A site that mixes exposed hydrophobic side chains with charged and amide groups poses a double problem: a binder must cover the nonpolar surface without leaving the polar groups beside it unpaired. Here such a site spanned helices, strands and loops of a LytTR family transcriptional regulator from Paenibacillus.

The target sequence was: MKIRVQIDESIEEDEIIIRSRELNAEIQRLLEQIQLLQQFTLRHMIGTAEDRQYVLDVKDISYFETQGDYVYAVQGRKQYRLSFRLYELEQQLPQDRFMRISKSVILNIGNIAHIEPTLGTPFLAKLRDGAESVYISRQYIKALRHKIMGG

The starting minibinder, of 70 residues, was: MKRKNYIDLRVYVSLLDKIMYYHARLEEIAQEILRVGEGADELIKEWYETNAKFMKAKAELKKLIEEALQ

Backbone model:
Amino acid sequence: MKIRVQIDESIEEDEIIIRSRELNAEIQRLLEQIQLLQQFTLRHMIGTAEDRQYVLDVKDISYFETQGDYVYAVQGRKQYRLSFRLYELEQQLPQDRFMRISKSVILNIGNIAHIEPTLGTPFLAKLRDGAESVYISRQYIKALRHKIMGG
Amino acid sequence: MKRKNYIDLRVYVSLLDKIMYYHARLEEIAQEILRVGEGADELIKEWYETNAKFMKAKAELKKLIEEALQ
Repeated sequence: MKIRVQIDESIEEDEIIIRSRELNAEIQRLLEQIQLLQQFTLRHMIGTAEDRQYVLDVKDISYFETQGDYVYAVQGRKQYRLSFRLYELEQQLPQDRFMRISKSVILNIGNIAHIEPTLGTPFLAKLRDGAESVYISRQYIKALRHKIMGG
Repeated sequence: MKRKNYIDLRVYVSLLDKIMYYHARLEEIAQEILRVGEGADELIKEWYETNAKFMKAKAELKKLIEEALQ
């Protein structure tokens, strides 16, 4: 079996294309594993606050933010330092729930109360859980709107 | 060189099986940390070690796919 990957920055959503002469048992098993792979994301993670380590439930995190040399998980009015870089989090978070919205922020899109334009070009996400509002960079707003409206 | 860059399906599935295993293990360790509460330092260490293996398996699968492009 041959696997080919093509990078196309113009697409809105990543695709998996399987070309085969027939749908055999190996292809069926592969399809099932691909579907399951999209579900292999963290449900819990470890964060640090005041030199204590906590088990965080990923679904309760409002957003992740880079602050200086560290990435923090923000949960309401609390924040926890993580041992992950932002790109490592992107690979482990449920993509139907979390999305990168700037170079420094990954947002729980299920936590968005509403999105407001600002006087400039960035948009502001107001959050349901009382966490600080976060700005959505111009390059991410189109993809975010698609995910919210399409999904 | 589309035809020259391909992967054995069994290798691909083997990596998926590792990802599934470590994913389940991460949740098991997290649940045990929650149950024990204070003094869970060894479990926290195991969680980080298991997470590293999980990320490595996912990175290996990604690399395998990317090499098929070349």

All structures and changes in binding were computed predictions, with nothing measured experimentally.

The binder's first helix ran from target R29 and L30, past F40, to H44 and V55. Its second helix set W47 against target L42, M45, I46 and F84 and made polar contacts around target Q92. Each round mutated the working design, the best one so far.

Round 1 combined Y12F with F54R, and predicted affinity fell. Binder position 12 lost its packing on target L30. The arginine traded aromatic packing on target F40 for hydrogen bonds to that residue's backbone and to Q92, plus contact with L42. The pose shifted, and the new bonds apparently did not repay the losses.

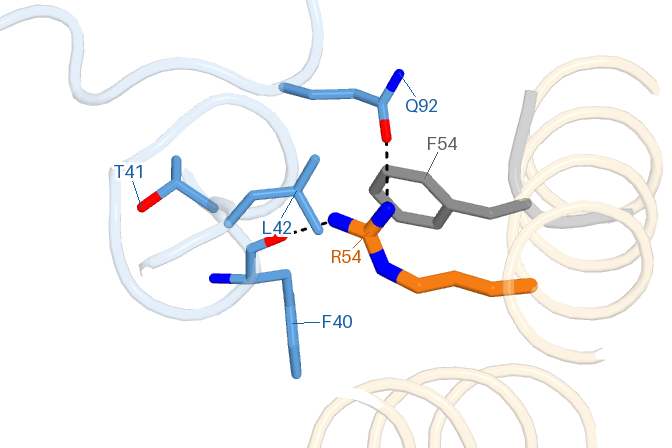
Binder F54R is shown with the old side chain gray, the new one orange, and target F40, T41, L42 and Q92 blue. Only one of the repeated predictions is pictured each time, with dashes for its possible hydrogen bonds; the discussion ignores those that don't recur across predictions.

M55N and I65L, in round 2, lowered predicted affinity. In a shifted pose, the asparagine hydrogen-bonded to target Q92 but gave up methionine's contact with F84, while the leucine reached target Q35. A short amide may have covered this partly nonpolar patch poorly.

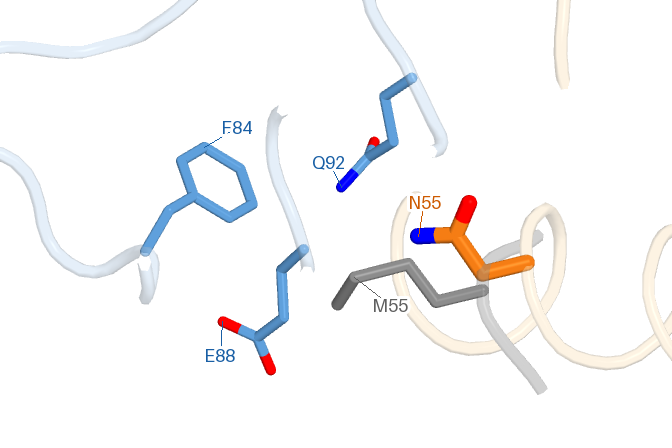
Binder M55N is shown beside target F84, E88 and Q92.

With D8N and M55F in round 3, predicted affinity held about level. Binder position 8 made no lasting contact in either form. As the pose moved, the phenylalanine left target F84 and lay against Y87, E88, Q91 and Q92, perhaps an even exchange. Neither mutation was kept.

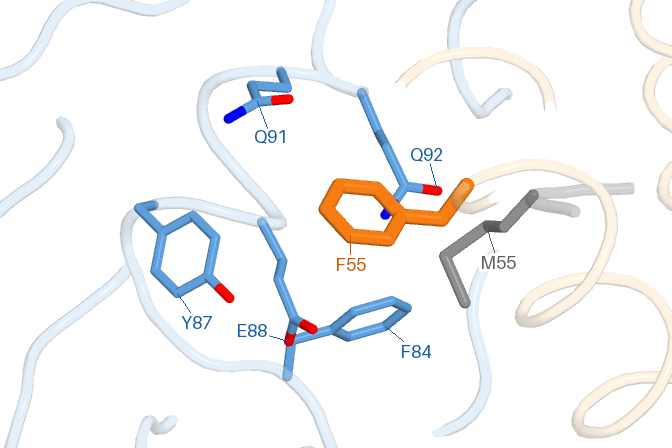
Binder M55F appears among target F84, Y87, E88, Q91 and Q92.

Round 4 introduced I7L and Y48I, and predicted affinity declined. The leucine found target I3, but the isoleucine only grazed target Q53, whereas tyrosine had rested on I46. Binder W47 also lost target F84, suggesting that the tyrosine supported its neighbour's packing.

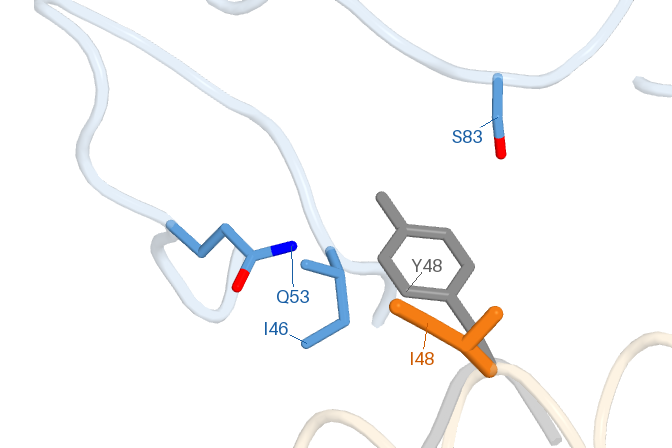
Binder Y48I is drawn with target I46, Q53 and S83.

R3M and I44V left predicted affinity essentially unchanged in round 5 and were not retained. Binder position 3 stayed uninvolved. Valine, smaller than isoleucine but similarly branched, kept target Q53 and added I46.

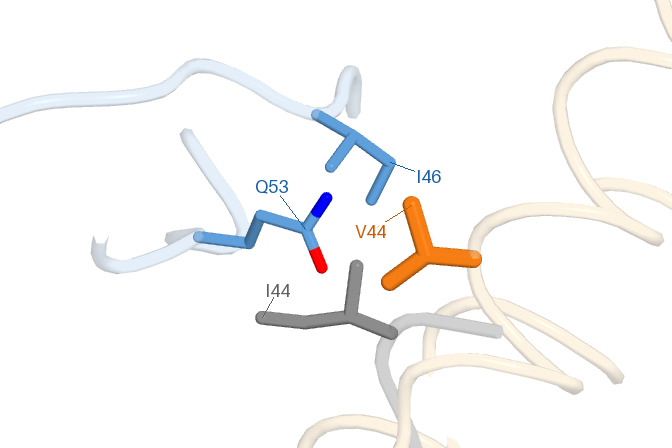
Binder I44V is shown next to target I46 and Q53.

In round 6, D17E with F54L reduced predicted affinity. Although glutamate preserved the charge, the salt bridge to target R29 disappeared as the pose shifted. The leucine lost target F40 and only brushed Q92. Both seemingly conservative mutations thus removed an interaction.

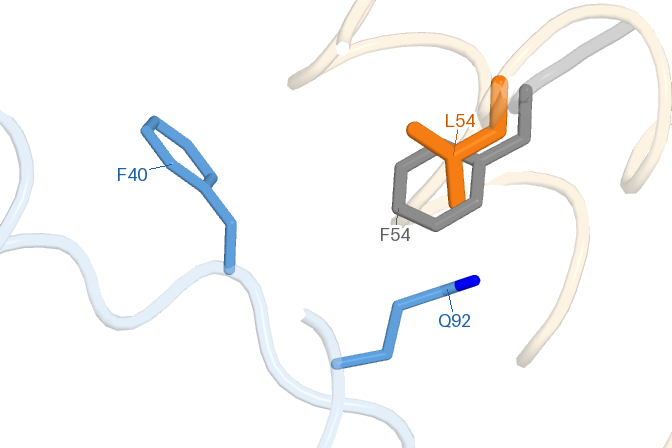
Binder F54L appears with target F40 and Q92.

Round 7 paired I33Y with F54V, and predicted affinity fell sharply. The variant could not be placed reliably, so its contacts offered no explanation. Tyrosine may have been too bulky where isoleucine had met target V55, or valine too short to reach target F40.

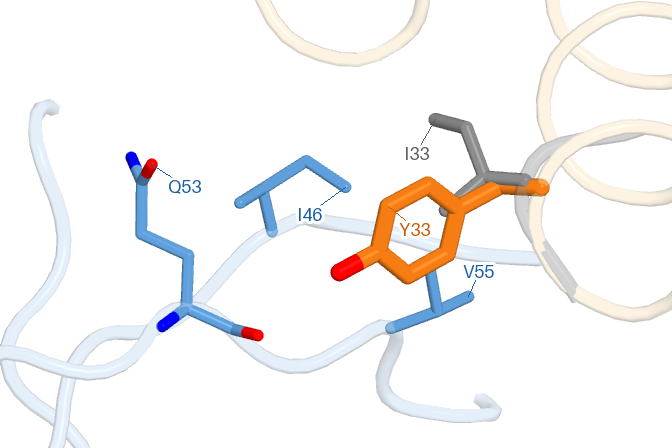
Binder I33Y is overlaid on the earlier design's pose, near target I46, Q53 and V55.

I7F and I44V, in round 8, made little difference to predicted affinity. The phenylalanine engaged target I3, and the valine again spanned target I46 and Q53. These added contacts brought no evident benefit, and the working design stood.

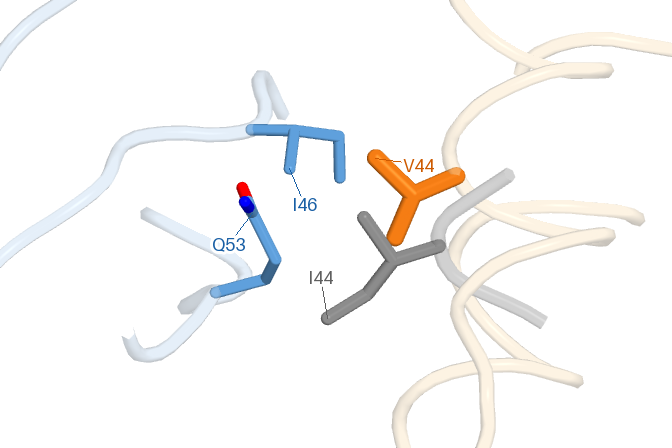
Binder I44V is drawn against target I46 and Q53.

When round 9 brought in L9Y and I44H, predicted affinity dropped. The original leucine had skimmed target E26 and L30, and the isoleucine had leaned on target Q53. No dependable binding geometry emerged for the variant, leaving the cause unresolved.

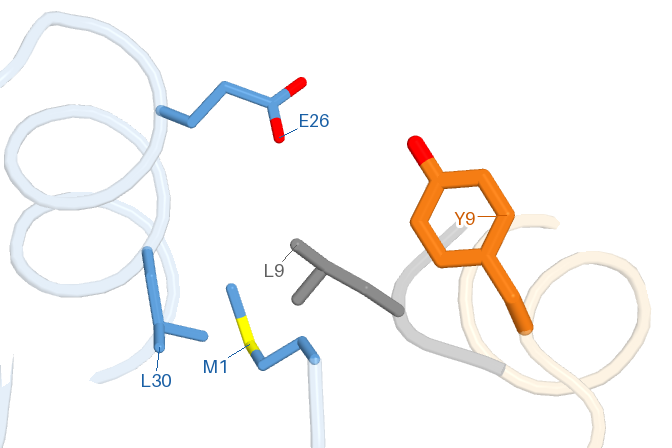
Binder L9Y is shown near target M1, E26 and L30.

Round 10 tested K2Y and K58Q, with predicted affinity staying much the same. Binder position 2 remained unengaged. The glutamine replaced lysine's hydrogen bonds to the backbone of target F40 and Q91 with one to Q92, while binder N51 lost its own bond to that residue. The starting sequence remained the working design.

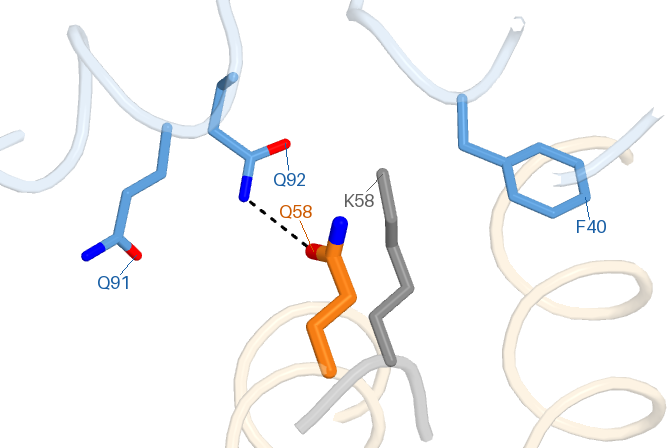
Binder K58Q appears beside target F40, Q91 and Q92.

H23N and K63E, in round 11, raised predicted affinity, and both entered the working design. Like histidine, the asparagine touched target F40 and hydrogen-bonded to the T41 backbone, while binder position 63 had no stable partner before or after. Elsewhere, binder I7 formed a main-chain hydrogen bond with target I3, and binder F54 reached target Q92. The smaller amide may have let the binder settle, but the contacts at the mutated positions did not explain the rise.

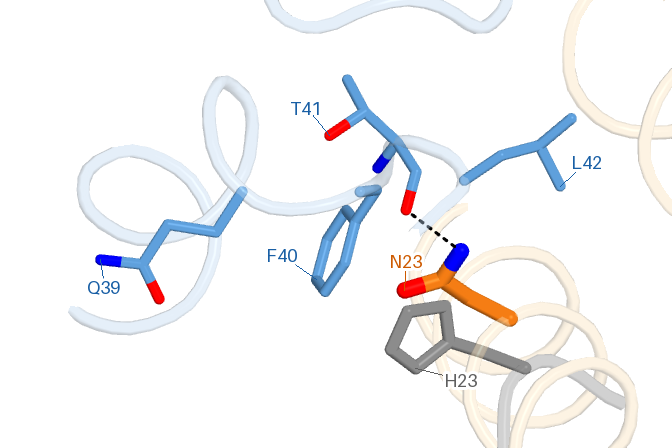
Binder H23N is shown along target Q39, F40, T41 and L42.

Round 12 applied D17N and Y48H to this new design, and predicted affinity fell steeply. The neutral asparagine lost aspartate's salt bridge to target R29 and its hydrogen bond to Q33. The histidine kept target I46 and bonded to Q53 but left S83. Binder W47 also parted from target L42, so damage to either helix's contacts could have been responsible.

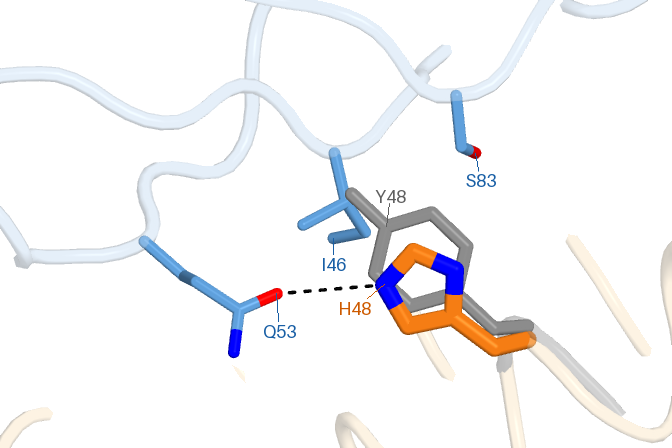
Binder Y48H is drawn with target I46, Q53 and S83, the old binder superposed on the new pose.

L34K with A40S caused a large fall in predicted affinity in round 13. Leucine had covered target V55, whereas lysine made only glancing contact with H44 and V55, and binder position 40 stayed off the interface. Binder N23 also lost its bond to target T41. A flexible, charged side chain probably suited the nonpolar valine poorly.

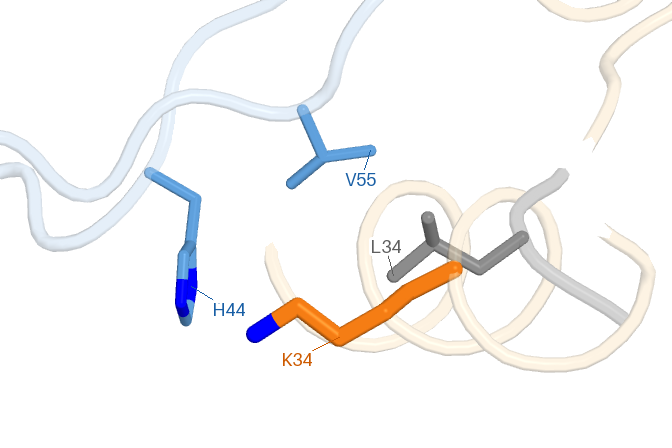
Binder L34K appears near target H44 and V55.

In round 14, N23I and I33V weakened predicted affinity. The valine still met target V55. The isoleucine lay against target T41 and L42 but left F40, and its side chain could not donate a hydrogen bond to the T41 backbone, making it the likelier cause.

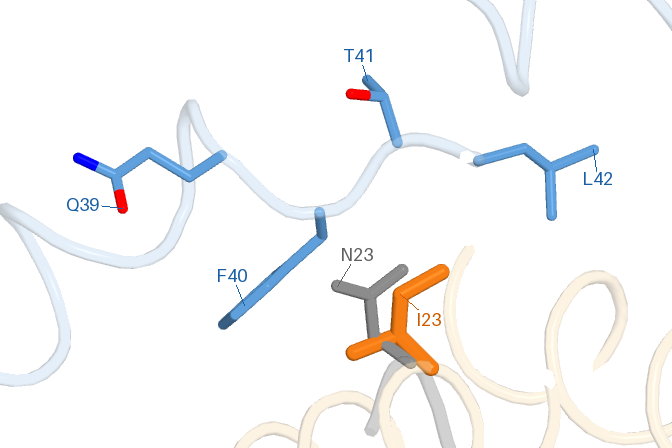
Binder N23I is shown with target Q39, F40, T41 and L42.

Round 15 combined D17S and M20Y, and predicted affinity dropped markedly. The tyrosine kept target F40 and added L36, but the serine lost target R29 and scarcely reached Q33. Every replacement of binder D17 had now broken the salt bridge and accompanied a fall, which implicated that charge pair, although none was tested alone.

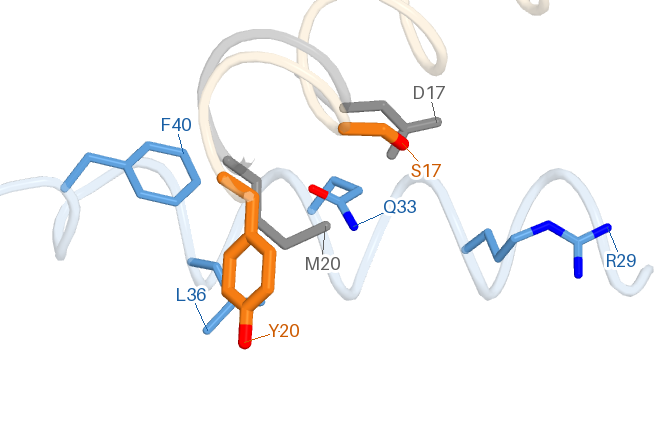
Binder M20Y and D17S are drawn with target R29, Q33, L36 and F40.

N5D and Y48M, in round 16, sent predicted affinity far lower. Binder N5 had only skirted target I3, R4 and V5, while binder Y48 had sat on target I46 and S83. The variant gave no trustworthy pose, but the result agreed with the other replacements of this tyrosine.

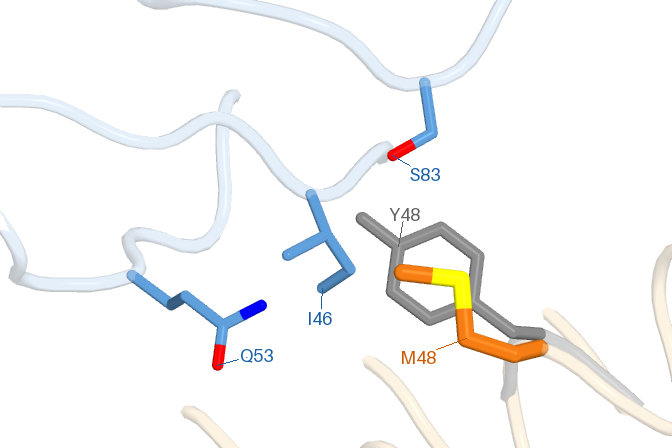
Binder Y48M is overlaid on the earlier design's pose, beside target I46, Q53 and S83.

With Y12L and L34F in round 17, predicted affinity decreased. The new leucine lost tyrosine's contacts with target I3 and L30, and the phenylalanine hardly met target V55. Hydrophobicity without the matching shape seemed insufficient.

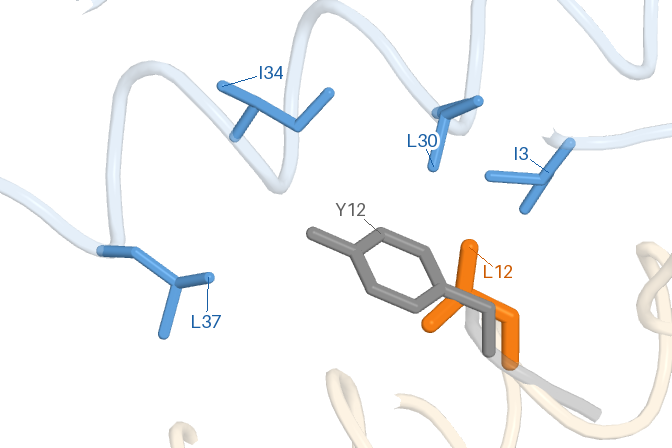
Binder Y12L appears with target I3, L30, I34 and L37.

Round 18 introduced L9E and M20P, and predicted affinity rose, so both were kept. Binder L9 had come to lie against target M1, E26 and L30, whereas the glutamate formed a salt bridge with target R29. The proline retained methionine's contact with target F40 and added L36. The pose shifted, releasing binder Y6 and I7 from the target's N-terminus and bringing binder Y12 onto target R29 and Q33. Proline often bends a helix and may have helped this rearrangement, but its effect could not be separated from the glutamate's.

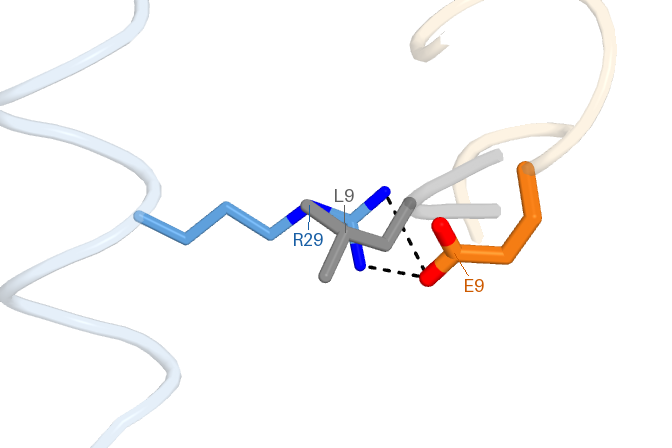
Binder L9E is shown with target R29, the old binder superposed on the new pose.

This design, carrying L9E, M20P, H23N and K63E, was the best overall, with a confidently modelled interface and predicted affinity far above that of the start.

Its sequence was: MKRKNYIDERVYVSLLDKIPYYNARLEEIAQEILRVGEGADELIKEWYETNAKFMKAKAELKELIEEALQ

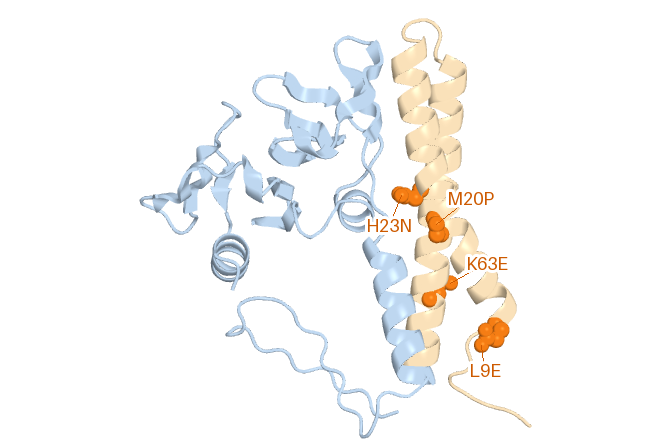
The whole final complex is shown with the target pale blue, the binder pale orange and side chains that differ from the start as orange spheres.

Overall, the predictions favored nonpolar packing bordered by precisely placed polar groups, though paired mutations left each position's role an inference. Binder I19, P20 and F54 surrounded target F40, while binder W47, never varied, and Y48 covered the region around target I46. Aliphatic binder I33 and L34 suited target V55, and a large nonpolar side chain suited binder position 55. Binder L61, I65 and L69 lined the target helix from L30 to L37. Among polar groups, the predictions favored a compact donor at binder position 23 for the target T41 backbone, and a carboxylate for target R29, supplied first by binder D17 and finally by E9.

The changes to avoid in the binder were those that left target R29 unpaired, replaced the binder's aromatic Y12, Y48 or F54, put a charge or ring at its position 34, or removed the donor at its position 23. Valine at binder position 44 and glutamine at 58 appeared tolerable, and extra contacts alone did not reliably raise predicted affinity.